Side-chain substitutions in an antibody Fv against a DUF2147 protein

The surface this antibody covers on the DUF2147 domain-containing protein from Fulvitalea axinellae is a patch of strands and loops, with several tyrosines beside a stretch rich in lysines and acidic residues. All structures and changes in binding described here are computed, not measured.

Target sequence: MRNFLSVFFVLFASVSFAGNPKSKGIAGQWDIKGQNYTAIYQMDAYRGKYYGRLIEYTQAGKTIKGGKEDYFISDVQKSKGGGFIGKFYTPDGKEHKFTLTWKSDTELEAKIDIGGKISVEQWTKRK

Starting Fv: VH: EVQLVESGGGLVQPGGSLRLSCAASGFSLSFLPMSWVRQAPGKGLEWVSVIRGFDRTLYADSVKGRFTISRHNSKNTLYLQMNSLRAEDTAVYYCARGYFGSNVWGQGTTVTVSS VL: DIVMTQSPSFLSASVGDRVTITCRASQGISDSSLAWYQQKPGKAPKLLIYAADILQSGVPSRFSGSGSGTEFTLTISSLQPEDFATYYCQQRDDDGRLTFGQGTKLEIK

A model of the two together, with the target as the first chain:
């Protein structure tokens, strides 16, 4: 009965960075489209890795705002294939591997391995 | 699997110091928000401190200037340094991880401040 | 500073009863900032509900949350023996500061 996304939630807001045109970094805000939800994630760079927090999450017409410090994506780093690999935390505290693959200069596809099932999100860089 | 274990509680005199530890297993506590919450005997829950992304910290007014939260990433351990202890600091101290709510808690460690 | 006030402070009920506990915030808060916890003697609190109405993984469906603004409610639809405990609401502000209600002790009648 439980909606997958009512289970996944973590946090916080900070100022946007101007993008760095010289790198394929992922810092900044991203519009997220999942199976039956949308969200906004903030990706922050810290000590050579990226960390992601929820700005907001919308499902079935209800919007939940993330807190400033609720990081649920951690240790994201470049992978051999030019994308990224990292860790995704569900609200029950479990850690899941996930990957980001470039689809264009401003679009990523996320695949999250939750108990052997792949959940997919489309990430679009916000202006 | 995912677990938090506090240690370092004990009996201490007013004005004394004590350092609590919270060892995490099954996840990395690096960058994730981690809190200390205490409960005095027979009383409700009271938030003490949080360490957040970029190692930013925040404290309850009752402990500000006396307590310091920190973490050691390679040891995967959260700390609470408690100085200038007072009788009203007597409590069970829990560490917790979460975002909208604390979804992982330790079992607690008891601090008793008595003259 | 936001104050969270629970009512009632004590509740006596029988197995099978429908139980309602109310949490009132001293000013309007976002639904996303509100959580409910269960605590049994000698144990750490356990998260039941976050974001006002989202059930934490592994929590029985007899628990539900509702409300918005300044008034929030935890409901147990059919009380079980294991539900006798103390219940806390909690608000988390934008900076990560937590504020707990004073608690509601639920006793067997």
């Amino acid at each position: 009965m439980r909606n997958f996304l009512s289970v996944f939630f973590v946090l916080f807001a900070s100022v946007s960075f101007a993008g760095n045109p010289k790198s394929k970094g992922i810092a900044g805000q991203w519009d997220i489209k999942g199976q039956n939800y949308t969200a906004i994630y903030q990706m922050d760079a810290y000590r050579g890795k990226y960390y992601g927090r929820l700005i907001e999450y919308t499902q079935a017409g209800k919007t939940i705002k993330g807190g400033k410090e609720d990081y649920f994506i951690s240790d994201v780093q470049k992978s051999k294939g030019g994308g990224f690999i990292g860790k995704f935390y569900t609200p029950d505290g479990k850690e899941h591997k996930f990957t980001l693959t470039w689809k264009s200069d401003t679009e990523l596809e996320a695949k999250i391995d939750i108990g052997g099932k792949i959940s997919v999100e489309q990430w679009t860089k916000r202006k | 699997e995912v677990q938090l274990v506090e240690s370092g509680g004990g009996l201490v005199q007013p004005g004394g110091s004590l350092r609590l530890s919270c060892a995490a297993s099954g996840f990395s506590l690096s960058f994730l928000p981690m809190s200390w919450v205490r409960q005095a005997p027979g009383k409700g829950l009271e938030w003490v401190s949080v360490i957040r992304g970029f190692d930013r910290t925040l404290y309850a007014d009752s402990v500000k200037g006396r307590f310091t939260i920190s973490r050691h990433n390679s040891k995967n351990t959260l700390y609470l340094q408690m100085n200038s202890l007072r009788a009203e600091d007597t409590a069970v101290y829990y560490c917790a991880r979460g975002y909208f709510g604390s979804n992982v808690w330790g079992q607690g460690t008891t601090v008793t401040v008595s003259s | 500073d936001i104050v969270m006030t629970q009512s009632p402070s004590f509740l006596s009920a029988s197995v099978g009863d429908r139980v309602t506990i109310t949490c009132r915030a001293s000013q309007g808060i976002s639904d996303s900032s509100l959580a409910w916890y269960q605590q049994k003697p000698g144990k750490a609190p356990k998260l039941l509900i976050y974001a006002a109405d989202i059930l934490q993984s592994g929590v029985p469906s007899r628990f539900s949350g509702s409300g918005s603004g300044t008034e929030f409610t935890l409901t147990i639809s059919s009380l079980q023996p294991e539900d006798f405990a103390t219940y806390y609401c909690q608000q988390r502000d934008d900076d990560g500061r937590l504020t707990f209600g004073q608690g509601t002790k639920l006793e067997i009648k």

Numbering runs sequentially along each chain, and binder residues are marked heavy or light. At the outset, heavy CDR-H1 and CDR-H2 lie against target Y46, Y51, Y71 and Y89, CDR-H3 reaches from target I64 to P91, and the light chain meets target K62, K65, K68 and D70. Each step makes one substitution in the current lead, initially the starting Fv.

Step 1. The heavy L32→S variant, set against the current lead, is predicted to be a far weaker binder. In CDR-H1, the leucine rests against target Y71 and Y89, whereas serine finds no lasting contact. The pose moves, and heavy R52 loses its salt bridge to target E69. Serine is probably too small and polar to fill the space beside those rings.

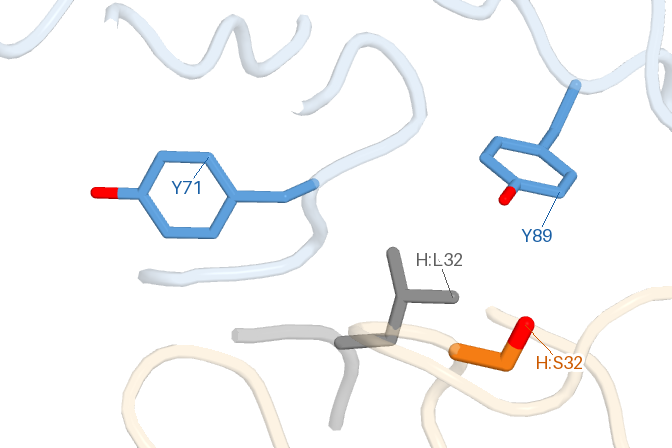
Heavy L32→S beside target Y71 and Y89, with the old side chain gray, the new one orange and target residues blue. These views use one predicted model apiece and draw its polar contacts as dashes; a bond that most other predictions lack is treated as absent in the text.

Step 2. According to the prediction, heavy N103→L makes the binder about as good at holding the target as before. This CDR-H3 asparagine hydrogen bonds to the backbone of target P91, while leucine has no consistent partner. In the shifted pose, heavy F100 trades contact with target I64 and G66 for a backbone hydrogen bond to target D70, so gains and losses may cancel. Asparagine stays.

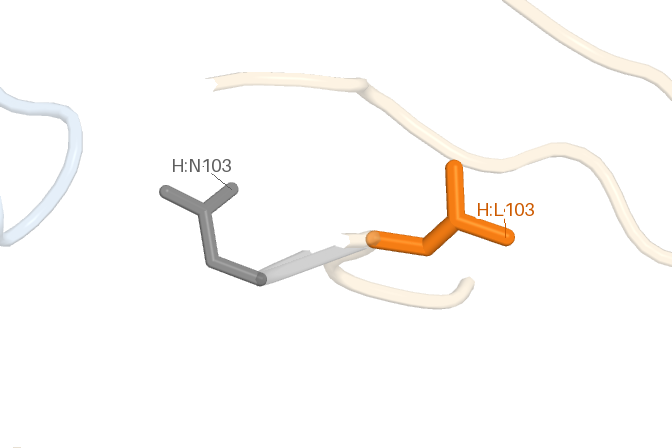
Heavy N103→L, with the old binder laid onto the new pose and no target residue near enough to draw.

Step 3. A change is made to the binder: heavy G53→S. The predicted outcome for binding is an improvement. The CDR-H2 glycine offers a backbone hydrogen bond to target E69; serine instead sits against target Y71. As the binder resettles, heavy F54 gains target Y51 and Y71, heavy F31 exchanges target Y46 for S74, and heavy F100 leaves target G66. Fuller packing of CDR-H2 on the tyrosines may explain the gain. This variant becomes the current lead.

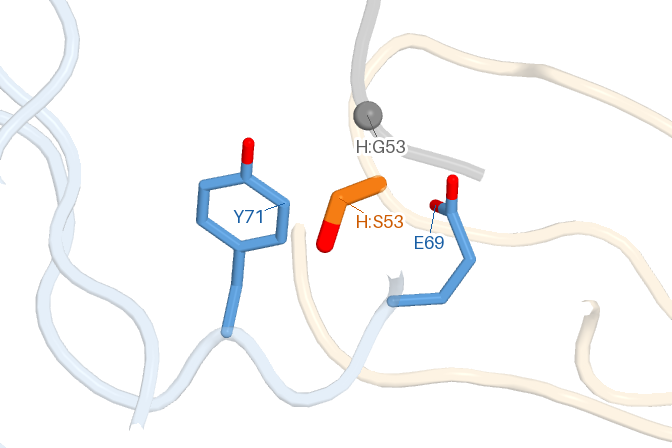
Heavy G53→S with target E69 and Y71.

Step 4. Here heavy Y99→D is examined, and predicted binding is diminished by it. The CDR-H3 tyrosine lies against target Y71 and F72. Aspartate gives up that aromatic packing and puts a negative charge near target D70, which likely repels it. The pose changes, and light D94 loses its backbone hydrogen bond with target K68. The current lead is unchanged.

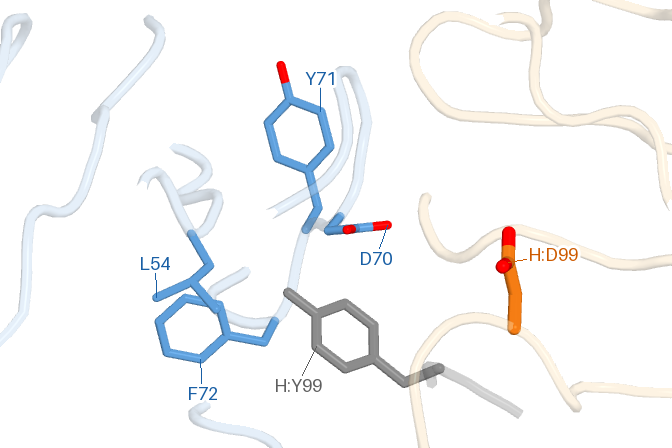
Heavy Y99→D with target L54, D70, Y71 and F72.

Step 5. Compared with the current lead, the heavy F54→M variant is modelled as a weaker binder. The CDR-H2 phenylalanine touches target Y46, Y51 and Y71, but methionine keeps only Y46. New CDR-H1 contacts in the altered pose apparently do not compensate. A slender, flexible side chain may be poor at engaging these tyrosines together, and methionine is not kept.

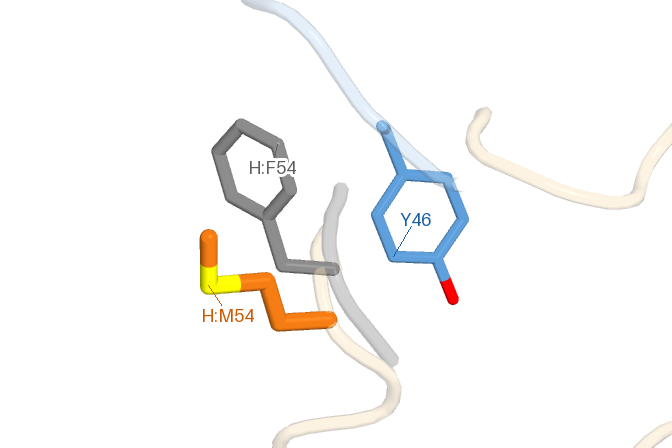
Heavy F54→M by target Y46, with the old binder laid onto the new pose.

Step 6. By the prediction, light D94→Y leaves the binder neither clearly better nor worse at holding the target. Both CDR-L3 residues touch target K68 and share a backbone-to-backbone hydrogen bond with it. Tyrosine adds contact with target G67, and heavy R97 meets target D92. The position may be tolerant because that hydrogen bond needs no particular side chain. Aspartate remains.

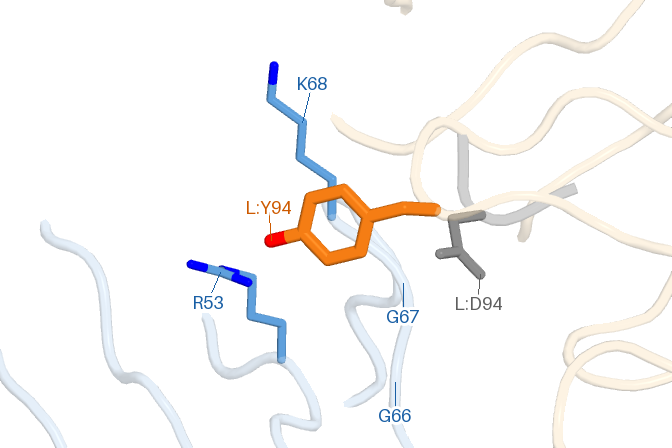
Light D94→Y with target R53, G66, G67 and K68.

Step 7. The substitution is heavy F54→L, and the computed outcome for binding is an improvement. Leucine preserves the contacts with target Y46, Y51 and Y71. Next door, heavy S53 gains a hydrogen bond to the backbone of target Y71, while heavy F100 adds target K65 and G66. A compact, branched side chain seems to span the tyrosines as methionine does not, while letting its neighbors settle better than phenylalanine does. This is the new current lead.

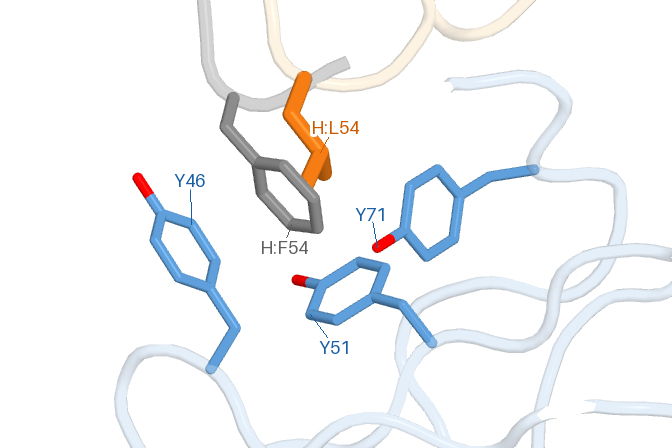
Heavy F54→L with target Y46, Y51 and Y71.

Step 8. Here heavy F100→P is examined, and modelled binding is greatly diminished. The CDR-H3 ring covers target L54, I64, K65 and G66, whereas proline only grazes target P91. Heavy F31 and L32 each lose some packing, and heavy S53 loses its hydrogen bond. Removing a broad nonpolar surface while constraining the loop probably outweighs a new salt bridge from light D95 to target K68. Phenylalanine is retained.

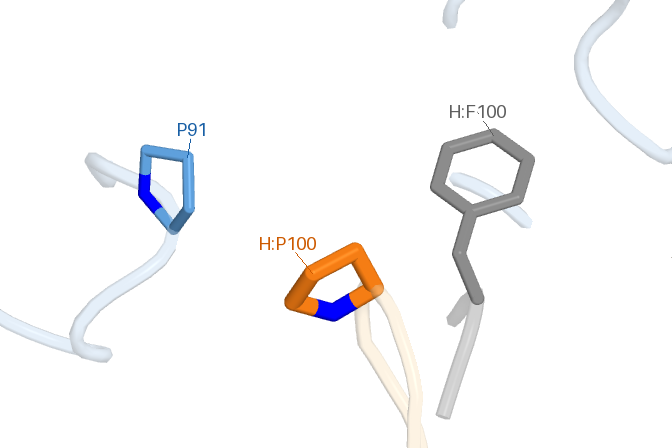
Heavy F100→P near target P91, with the old binder laid onto the new pose.

Step 9. The heavy S28→N variant is predicted to be roughly equivalent to the current lead as a binder. In CDR-H1, serine just brushes target G93 and E95, and asparagine is similarly loose against target Y89 and E95. Neither appears to contribute much at this edge of the interface, and serine stays.

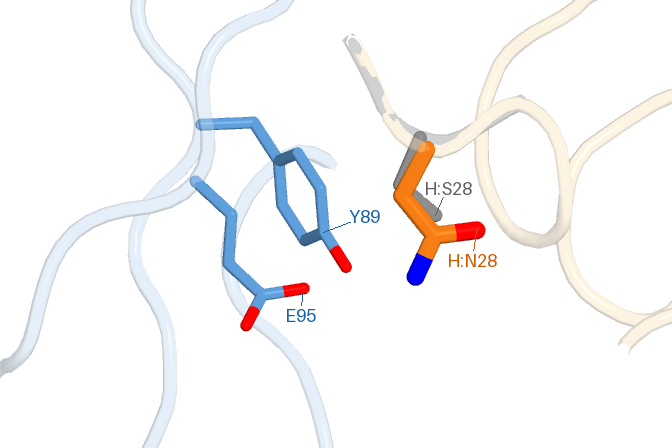
Heavy S28→N with target Y89 and E95.

Step 10. According to the prediction, heavy Y99→F makes the binder worse at holding the target. In the current lead, this tyrosine contacts target D70 and Y71 and hydrogen bonds to the Y71 backbone. Phenylalanine finds target Y71, F72 and Y89 but cannot make that bond. Heavy S53 also loses its bond, and heavy F100 leaves target K65 and G66, although the light chain gains contacts. The hydroxyl seems to help position the heavy loops, so a ring alone is not enough. Tyrosine is kept.

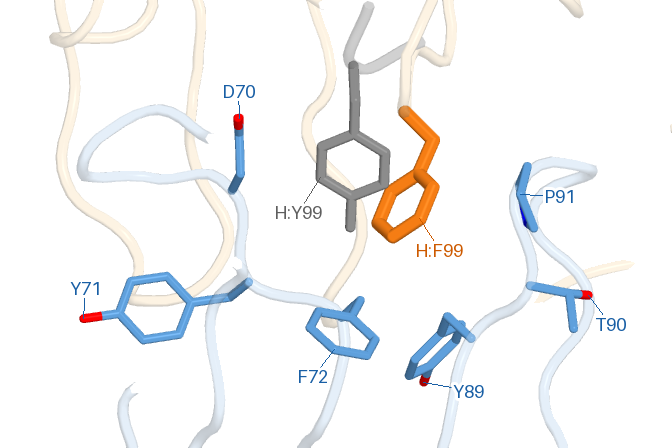
Heavy Y99→F with target D70, Y71, F72, Y89, T90 and P91.

Step 11. A change is made in CDR-H1: heavy L32→Y. The predicted outcome for binding is a steep decline. Leucine now nestles against target Y89 and G93, but the tyrosine variant cannot be placed reliably, so no new contacts explain the result. Crowding by the larger ring is only a guess. Leucine remains.

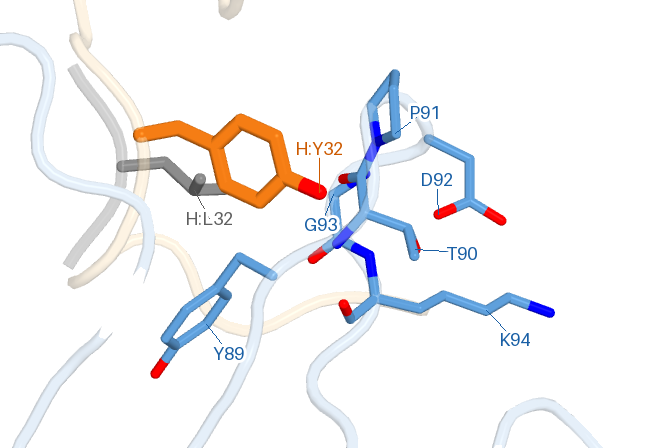
Heavy L32→Y, with the variant laid onto the earlier design's pose beside target Y89 through K94.

Step 12. Here heavy R56→H is examined, and computed binding is sharply reduced by it. The CDR-H2 arginine forms a salt bridge with target E69; histidine, shorter and mostly neutral, holds no stable contact. Heavy R52 takes over the bridge, but the pose moves and heavy S53 and Y99 both lose their bonds to the target Y71 backbone. Where the charge comes from therefore appears to matter. The current lead stands.

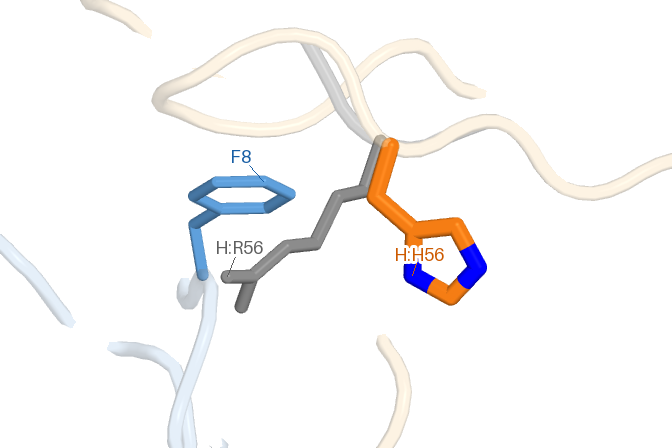
Heavy R56→H with target F8, the old binder laid onto the new pose.

Step 13. The heavy S53→G variant, set against the current lead, is expected to bind far more weakly. Serine both touches target Y71 and bonds to its backbone, while the restored glycine hardly reaches target E69 or Y71. Heavy Y99 loses its own bond to target Y71, and scattered gains elsewhere do not seem to make up for it. As step 3 suggests, serine probably helps seat the loop, and it stays.

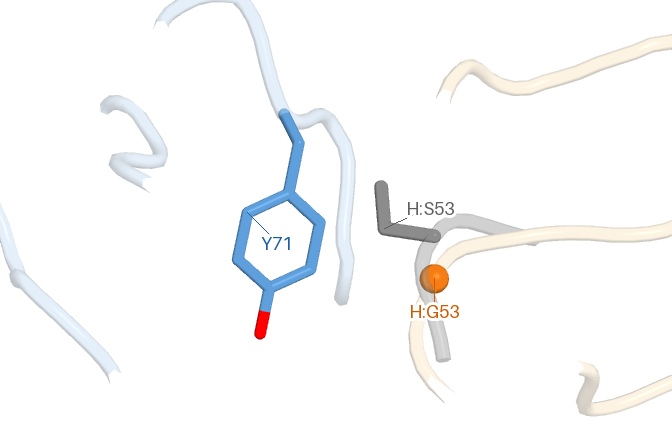
Heavy S53→G by target Y71, with the old binder laid onto the new pose.

Step 14. In the prediction, light S30→D makes little difference to how well the binder holds the target. The CDR-L1 serine has no regular partner, and aspartate forms a salt bridge with target K65. Light D95 also pairs with target K68, and light S32 reaches target I64. Such charge pairs may barely repay the cost of shedding water. The substitution is not carried forward.

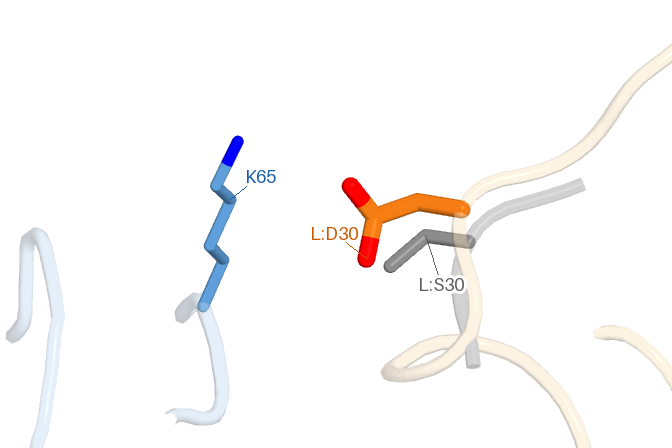
Light S30→D with target K65.

The best design overall is heavy G53→S + F54→L, predicted to bind far better than the starting Fv, with a confidently modelled interface.

Final Fv: VH: EVQLVESGGGLVQPGGSLRLSCAASGFSLSFLPMSWVRQAPGKGLEWVSVIRSLDRTLYADSVKGRFTISRHNSKNTLYLQMNSLRAEDTAVYYCARGYFGSNVWGQGTTVTVSS VL: DIVMTQSPSFLSASVGDRVTITCRASQGISDSSLAWYQQKPGKAPKLLIYAADILQSGVPSRFSGSGSGTEFTLTISSLQPEDFATYYCQQRDDDGRLTFGQGTKLEIK

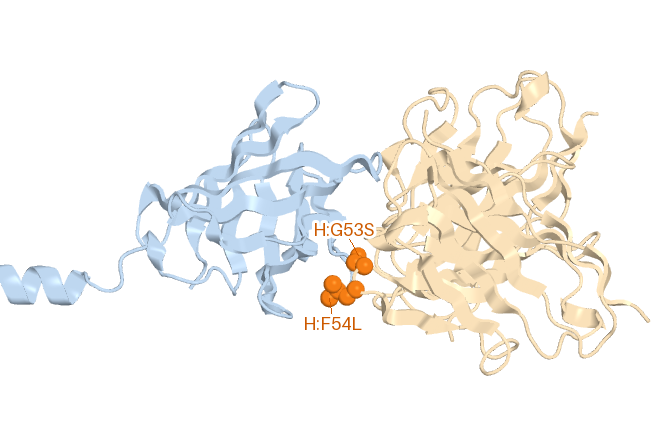
The whole final complex, with the target pale blue, the binder pale orange and the side chains of heavy G53→S + F54→L as orange spheres.

For this target, the predictions favor a heavy chain fitted closely around target Y71. Serine at heavy 53 and tyrosine at heavy 99 hydrogen bond to its backbone, and leucine at heavy 54 spans target Y46, Y51 and Y71. They also favor a medium nonpolar side chain, leucine, at heavy 32 against target Y89, phenylalanine at heavy 100 over target L54 and I64, and arginine at heavy 56 reaching target E69. Heavy F31 packs broadly too, though no step tests it.

The predictions argue against serine or tyrosine at heavy 32, glycine at heavy 53, methionine at heavy 54, histidine at heavy 56, proline at heavy 100, and either an acid or the loss of the hydroxyl at heavy 99. Heavy 28 and 103 and light 30 and 94 tolerate the substitutions tried, but even an added salt bridge at light 30 brings no clear gain in predicted binding.